Designing an antibody Fv against a fungal DUF7709 protein

How can one antibody surface satisfy both oily and charged groups? This site on a fungal DUF7709 domain-containing protein mixes exposed hydrophobic side chains with acidic and basic residues and open stretches of backbone. Covering the first sheds water favorably, but burying the others is costly unless they find polar partners.

Target: MSSLASVNNKIAGGGQSFPEIALADGSKVQTGTVGALLHNIRQYDELSDDAVAEREQLEKDMELAIPTLVKVGFFDLFGSDEWLAGASKGRRFLGQKAKDMGV

Starting Fv: VH: QVQLVQSGAEVKETGESLNISCKVSGNGFTRYWYSWVRQMPGNGLEWMGRIFPIADETNYRPSFQGHVTISADKSTSTAYLQWRSLKASDTAMYYCARSGSGFSRRRKEDLGFAIWGQGTMVTVSS VL: EIVMTQSPLTLPVTPGAPASISCRSSQSLLYINGNNYLDWYLQKPGQSPQLLIYLASNRASGVPDRFSGSGSGTDFTLKISRVEAEDVGVYYCMQRRFGTDFGQGTRLEIK

The two are predicted to dock like this:
Amino acid sequence: MSSLASVNNKIAGGGQSFPEIALADGSKVQTGTVGALLHNIRQYDELSDDAVAEREQLEKDMELAIPTLVKVGFFDLFGSDEWLAGASKGRRFLGQKAKDMGV
Amino acid sequence: QVQLVQSGAEVKETGESLNISCKVSGNGFTRYWYSWVRQMPGNGLEWMGRIFPIADETNYRPSFQGHVTISADKSTSTAYLQWRSLKASDTAMYYCARSGSGFSRRRKEDLGFAIWGQGTMVTVSS
Amino acid sequence: EIVMTQSPLTLPVTPGAPASISCRSSQSLLYINGNNYLDWYLQKPGQSPQLLIYLASNRASGVPDRFSGSGSGTDFTLKISRVEAEDVGVYYCMQRRFGTDFGQGTRLEIK
């Protein structure tokens, strides 16, 4: 099970998991990624200033989503600069990290 | 303009290792697929495999799986094709080519291999 | 792996005459979005391949309008309305719906 699959499965109900699917061209996509990301952004925004370890873990988890989002054209629809412009700390983190990765 | 500039011609012996490169100019290296295409002397084009650098995801044609390694270095915007042990049948021209993802960029048509490197000739003597 | 079959393999043409190249795939390249994932490439002597037609019928930037692509599903055609000397080379179809596979090539010659 990939690290992204583990992150995404945290929002799955009762013993369920999000499958990885193969696209027709042979590339692979981890399902559940957008839903898990939105959940993690909301958690990130609600963290108190002293929750350093929790913040660092959420940052790692959000970053894990970026390659899949790029593969499926997410940032073509919702550009990294648009995410950076928002008021949410989690949105800004995602936008900045995507830009740092060349997106 | 985006350019794919490949490393120079190679003359090697069977059993030697080799690493050839495809350097990409400009930004955005990580968000495209880079394929390697072989053309043996007097023959047609043969797709070998590809890499999606941001995900470090590779796909190989089964006949090349285990014989070559495709990799990328995001810090230098360079894709690589590597052999641990060359065979005489590896004598060929090797091209790199860029393509978009399966779900392509918004507002852009899915273009296939619109950008190619100049090719790297590899000669392997026995 | 999709078998891509081109015909003819060698195509001698008188300058100014039309040319037609056929490409057949072992499986349908038509996807649910209405696109056929079939491209055409030209490799001129001593050069890298260049994209001519993408998604069966769309000309790439800078490609003259004498080149046209047609077909759907498993049968595709590249046409050149008036062959010029600069059109000499090997033409390849390529499928990219199920991985990537090239046809064996069609060598266009001026006779």

Every structure here is a model, and every verdict on binding is a prediction drawn from it, not a measurement. Numbering runs sequentially along each chain. Antibody residues are marked VH or VL, and unmarked residues belong to the target. Each variant is built on and compared with the current lead, initially the starting Fv.

1. What does VH Gly28→Ala/VH Glu57→Gln do? The predicted effect is strongly negative, and no reliable docking arrangement emerges. In the lead, VH Gly28 only grazes Gly102, while VH Glu57 in CDR-H2 rests on Ser27, hydrogen-bonds to the Lys28 backbone and forms a salt bridge with Lys71. Glutamine has similar size but no charge, so losing that bridge is a plausible cause, though the alanine may contribute.

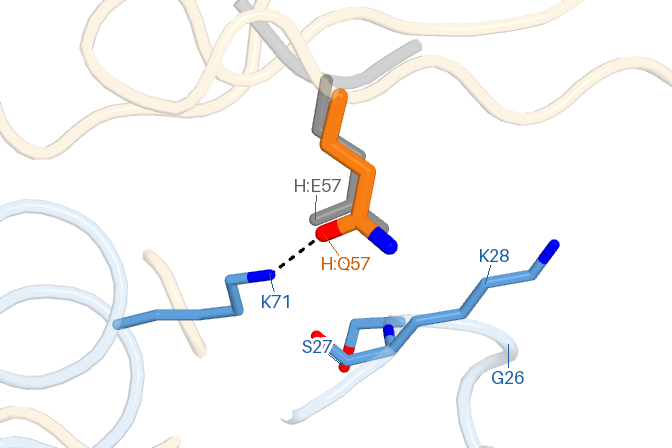
VH Glu57→Gln beside target Ser27, Lys28 and Lys71, with the old side chain gray, the new one orange and target residues blue. These views use one predicted model apiece and draw its polar contacts as dashes; a bond that most other predictions lack is treated as absent in the text.

2. How does VH Arg50→Gly/VH Glu57→Leu/VH Phe103→Asn/VL Gly99→Leu fare? It is predicted to bind far worse, with no trustworthy placement. VH Arg50 normally grips Asp25 by charge and by a backbone hydrogen bond, VH Phe103 covers Leu23 and Val72, and VL Gly99 skims Ala24 and Asp25. Glycine and leucine in CDR-H2 cannot pair with Asp25 or Lys71, which probably costs much of the anchoring.

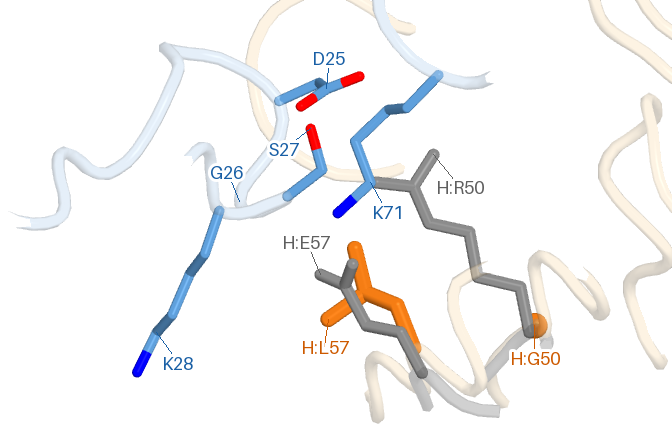
VH Arg50→Gly/VH Glu57→Leu, overlaid on the lead's pose, near target Asp25, Ser27 and Lys71.

3. What follows from VH Trp33→Tyr/VH Phe103→Pro? The pair is expected to reduce affinity. The smaller ring at VH 33 in CDR-H1 merely brushes Ser27, where tryptophan sat snugly. Proline in CDR-H3 still meets Leu23 and Val72 and adds Lys71, but VH Ile54 leaves Val70 and VH Glu57 stops leaning on Ser27. Looser packing may explain the decline.

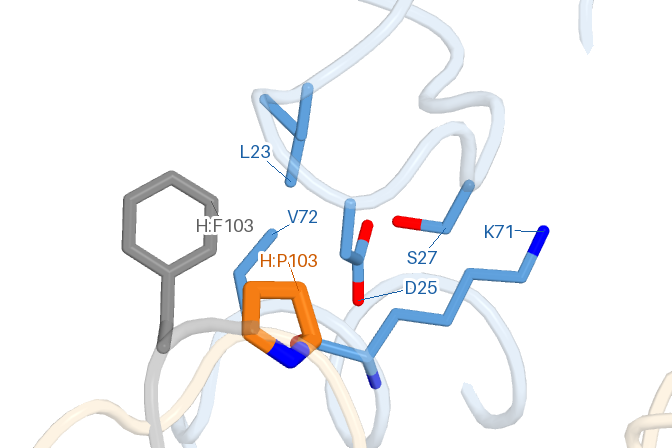
VH Phe103→Pro near target Leu23, Lys71 and Val72.

4. What about VH Arg31→Val/VH Ser101→Arg? This variant is predicted to bind better and becomes the current lead. Valine in CDR-H1 nestles against Val70 and Val103, nonpolar neighbors that arginine hardly engaged. In CDR-H3, VH 101 trades a hydrogen bond to the Lys71 backbone for a salt bridge with Asp76, while VH Phe103 gains a main-chain bond to Lys71. Both edits suit their surroundings, so neither can claim the gain alone.

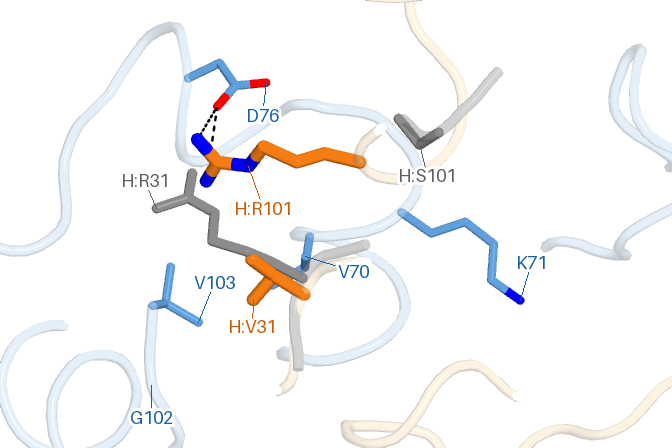
VH Arg31→Val/VH Ser101→Arg with target Val70, Asp76 and Val103.

5. Where does VH Gly28→Tyr/VH Glu109→Gly/VH Phe113→Lys take the design? A large drop in affinity is expected, and the model finds no dependable fit. Beforehand, VH Gly28 just reaches Gly102, VH Glu109 lies near the like-charged Asp76, and VH Phe113 has no lasting target contact. These contacts do not explain the result. A new glycine and the loss of an aromatic ring might instead unsettle CDR-H3.

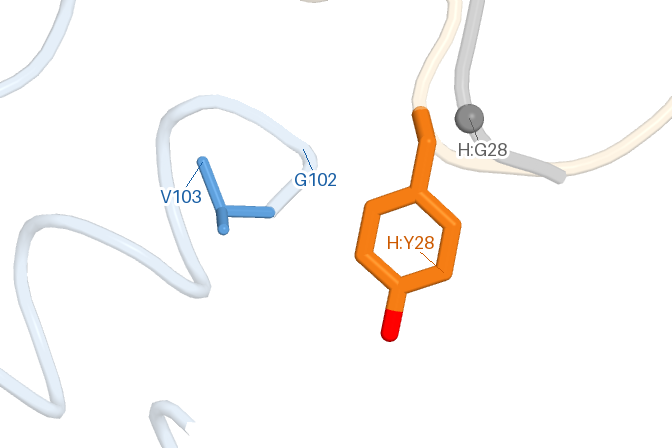
VH Gly28→Tyr, overlaid on the lead's pose, near target Gly102 and Val103.

6. How does VH Ile54→Leu/VH Phe103→Trp compare? The predicted effect is negative. Leucine in CDR-H2 keeps Pro67 and Met101 and adds Val70, and VH Ala55 settles onto Pro67. Tryptophan retains the main-chain bond to Lys71 but swaps Leu23 for Val72. The contacts offer no clear cause, a reminder that touching more residues need not mean fitting better.

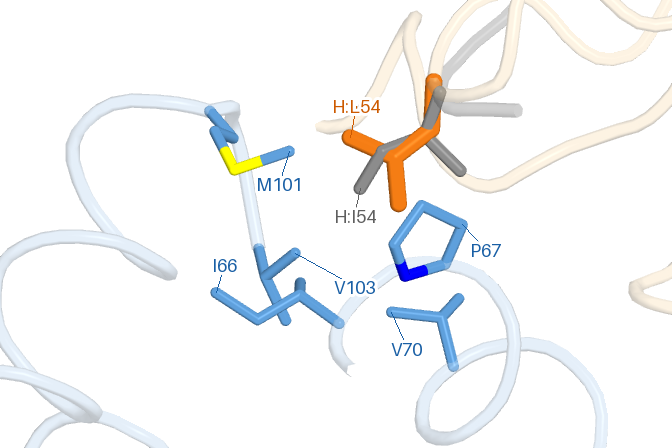
VH Ile54→Leu among target Pro67, Val70 and Met101.

7. What happens with VH Arg50→Lys/VH Ile54→Thr? Binding is predicted to be much worse, and the complex has no convincing geometry. Lysine keeps the positive charge facing Asp25 but lacks arginine's reach and broad hydrogen-bonding head. Threonine puts a hydroxyl where isoleucine covered Pro67 and Met101. Two separate footholds may therefore weaken together.

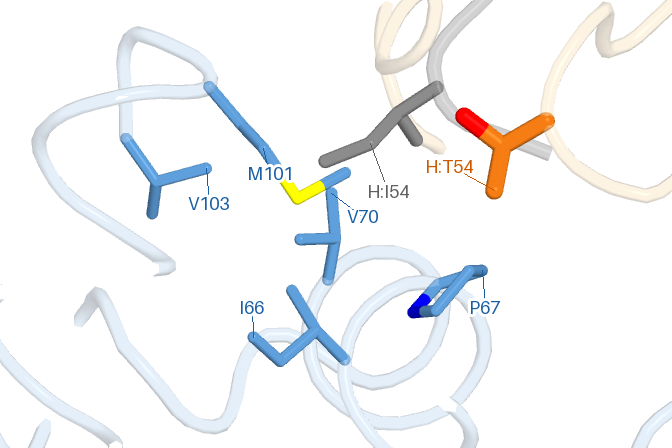
VH Ile54→Thr near target Pro67, Val70 and Met101.

8. What is the effect of VH Gly28→Tyr/VH Tyr32→His/VH Lys108→Arg/VL Gly99→Thr? The set is expected to enhance affinity and is carried forward. VH Tyr28 lies against Val103. VH Arg108 reaches Asp76, which lysine did not, and hydrogen-bonds to its backbone. VL Thr99 gains a main-chain bond to Asp25, while VH 32 stays out of contact. The gains apparently outweigh VH Phe103 losing Leu23 and its bond to Lys71. Tyrosine at VH 28 also appeared in variant 5, so the other edits there now look more suspect.

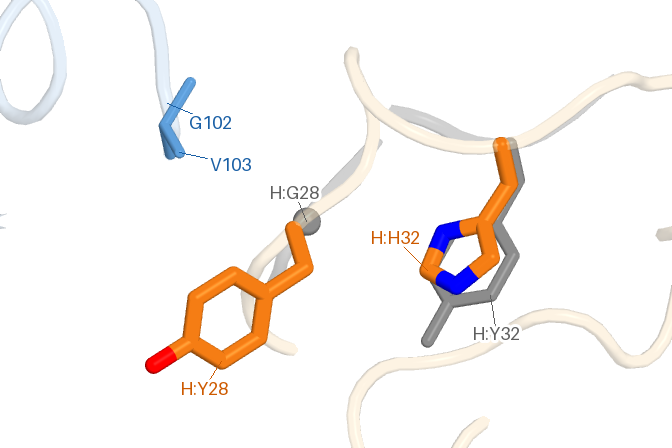
VH Gly28→Tyr/VH Tyr32→His near target Gly102 and Val103.

9. How does VH Tyr28→Gly/VH Trp33→Glu/VL Tyr31→His/VL Phe98→Leu perform? The predicted effect is sharply negative. Glycine gives up Val103, and glutamate replaces a ring on Ser27 with a negative charge close to Asp25. Histidine in CDR-L1 holds Ala24 but loses Leu23, and VL 98 loses its faint touch on Asp25. Repulsion and reduced nonpolar coverage probably add up.

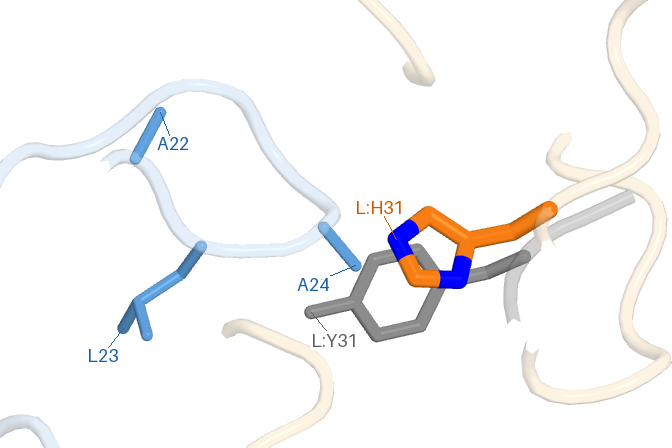
VL Tyr31→His beside target Leu23 and Ala24.

10. What comes of VH Arg50→Tyr/VH Ala55→Met/VH Phe103→Tyr/VL Tyr31→Leu? It is expected to reduce affinity greatly. Tyrosine at VH 50 abandons both bonds to Asp25 and only skims Ser27. VL 31 leaves Leu23 and Ala24, and VH 103 leaves Asp76. Methionine does cover Pro67, but the Fv shifts, moving VH Tyr28 from Val103 toward Met101 and breaking the VH Thr30 bond to the Met101 backbone. Extra packing seems a poor substitute for holding the Leu23–Asp25 stretch.

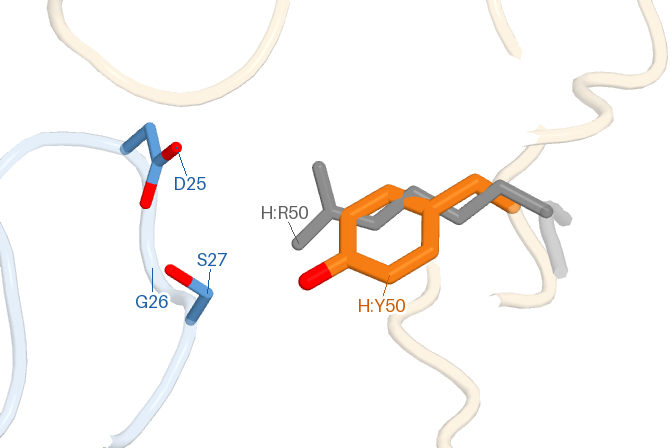
VH Arg50→Tyr near target Asp25, Gly26 and Ser27.

11. What does the model make of VH Thr30→Ile/VH Phe52→Leu/VL Arg97→Glu? It predicts far worse binding. Isoleucine touches Met101 but lacks the hydroxyl to bond with its backbone. Leucine keeps Lys71 yet loses Val70, both of which phenylalanine spanned. Glutamate in CDR-L3 brings negative charge near Asp25, where arginine lightly met Ala24 through Gly26. The Fv again moves, losing the VH Tyr28 contact with Val103 and the VL Tyr31 contact with Ala24. Any of the edits could contribute.

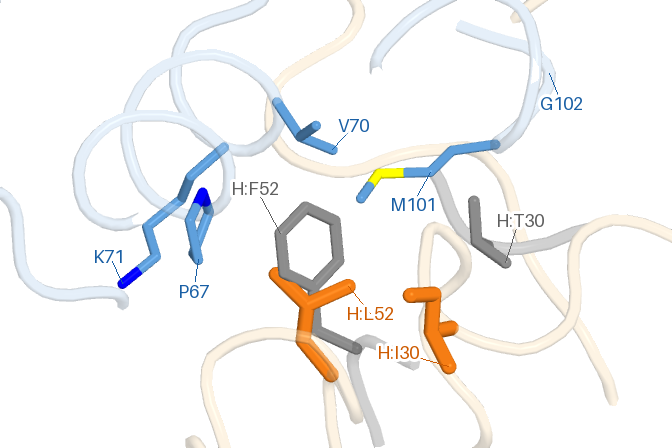
VH Thr30→Ile/VH Phe52→Leu with target Val70, Lys71 and Met101.

12. And VH Phe103→Thr/VL Arg96→His? Predicted affinity is essentially unchanged, so the lead stays. Threonine only grazes Asp76, on which phenylalanine rested, and VL 96 remains at the fringe of Ala24 and Asp25. The VH 103 ring, already away from Leu23 and Val72, appears to add little in this lead.

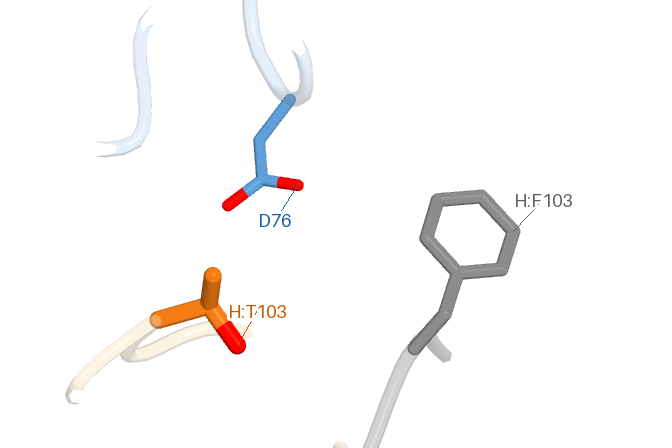
VH Phe103→Thr near target Asp76, with the earlier binder overlaid on the new pose.

13. What results from VH Arg50→Lys/VH Phe52→Met/VH Arg101→Gln? This variant is predicted to bind worse. Lysine keeps the hydrogen bond to the Asp25 backbone but loses the salt bridge, suggesting that geometry matters as well as charge. Methionine still spans Val70 and Lys71. VH 101 loses a slight touch on Lys71, and VL Tyr31 slips off Ala24. New backbone bonds from VH Glu57 to Lys28 and VH Asn59 to Gly26 apparently do not compensate.

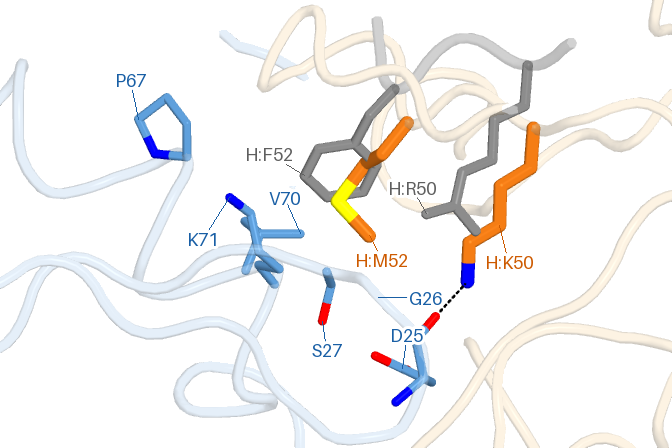
VH Arg50→Lys/VH Phe52→Met with target Asp25, Val70 and Lys71.

14. What does VL Ile32→Ser/VL Asn33→Asp/VL Thr99→Asn bring? The predicted effect is positive, and this becomes the current lead. Neither CDR-L1 position holds the target before or after, and VL 99 actually loses its main-chain bond to Asp25. Direct contacts do not account for the gain, which might reflect a change in loop shape.

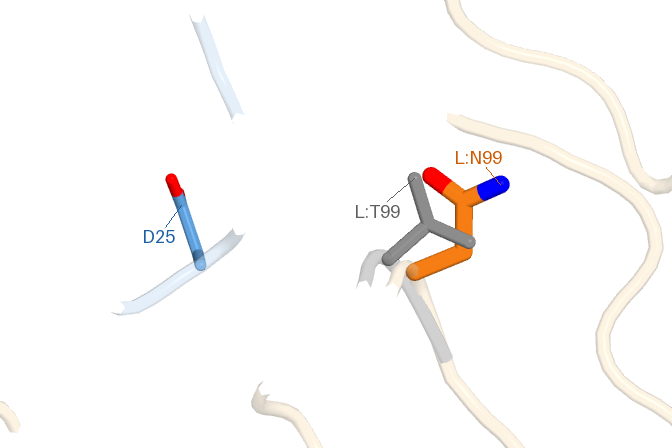
VL Thr99→Asn beside target Asp25.

15. How does VH Val31→Gly/VH Arg101→Gln/VH Arg108→Ser/VL Tyr31→Asn turn out? Affinity is expected to fall steeply, with no credible bound arrangement. In the lead, both arginines form salt bridges with Asp76, VH Val31 covers Val70 and Val103, and VL Tyr31 covers Leu23 and Ala24. Smaller, uncharged replacements probably undo all three regions at once.

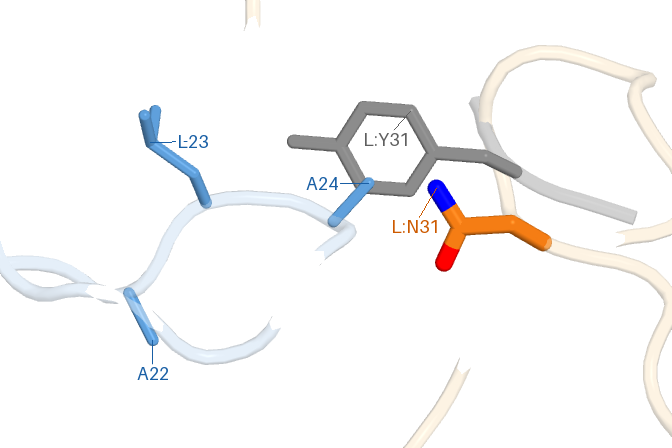
VL Tyr31→Asn near target Ala22, Leu23 and Ala24.

The best design overall is variant 14, which also carries the edits of variants 4 and 8, except that VL 99 ends as asparagine. Its modeled interface is confident, and it is predicted to bind far better than the starting Fv.

Final Fv: VH: QVQLVQSGAEVKETGESLNISCKVSGNYFTVHWYSWVRQMPGNGLEWMGRIFPIADETNYRPSFQGHVTISADKSTSTAYLQWRSLKASDTAMYYCARSGRGFSRRRREDLGFAIWGQGTMVTVSS VL: EIVMTQSPLTLPVTPGAPASISCRSSQSLLYSDGNNYLDWYLQKPGQSPQLLIYLASNRASGVPDRFSGSGSGTDFTLKISRVEAEDVGVYYCMQRRFNTDFGQGTRLEIK

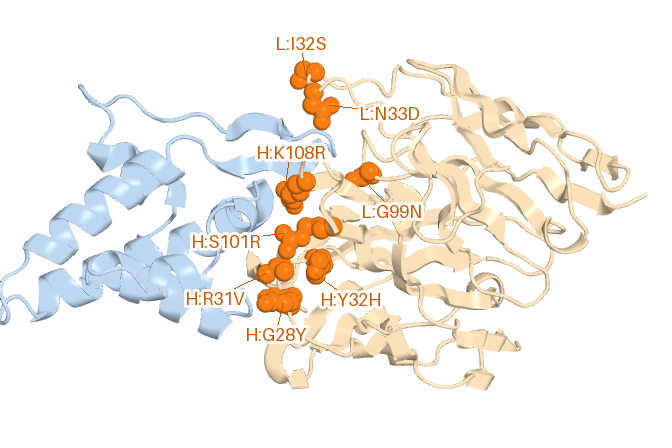
The final complex, with the target pale blue, the Fv pale orange and side chains that differ from the start as orange spheres.

What does this target want from a binder? The predictions favor matched charges at three points: arginine at VH 50 for Asp25, glutamate at VH 57 for Lys71, and arginines at VH 101 and 108 for Asp76. They favor nonpolar cover from VH Tyr28, VH Val31, VH Phe52 and VH Ile54 over Pro67, Val70, Met101 and Val103, with VH Thr30 bonding to the Met101 backbone. The Leu23–Gly26 stretch suits aromatic rings at VL 31 and 37 and backbone bonds from VL Arg97.

Because edits always come in groups, each preference is an inference. Still, the predictions weigh against placing acids near Asp25 at VH 33 or VL 97, neutralizing the salt bridges, replacing VH Arg50 even with lysine, and putting small or polar side chains over the hydrophobic patches.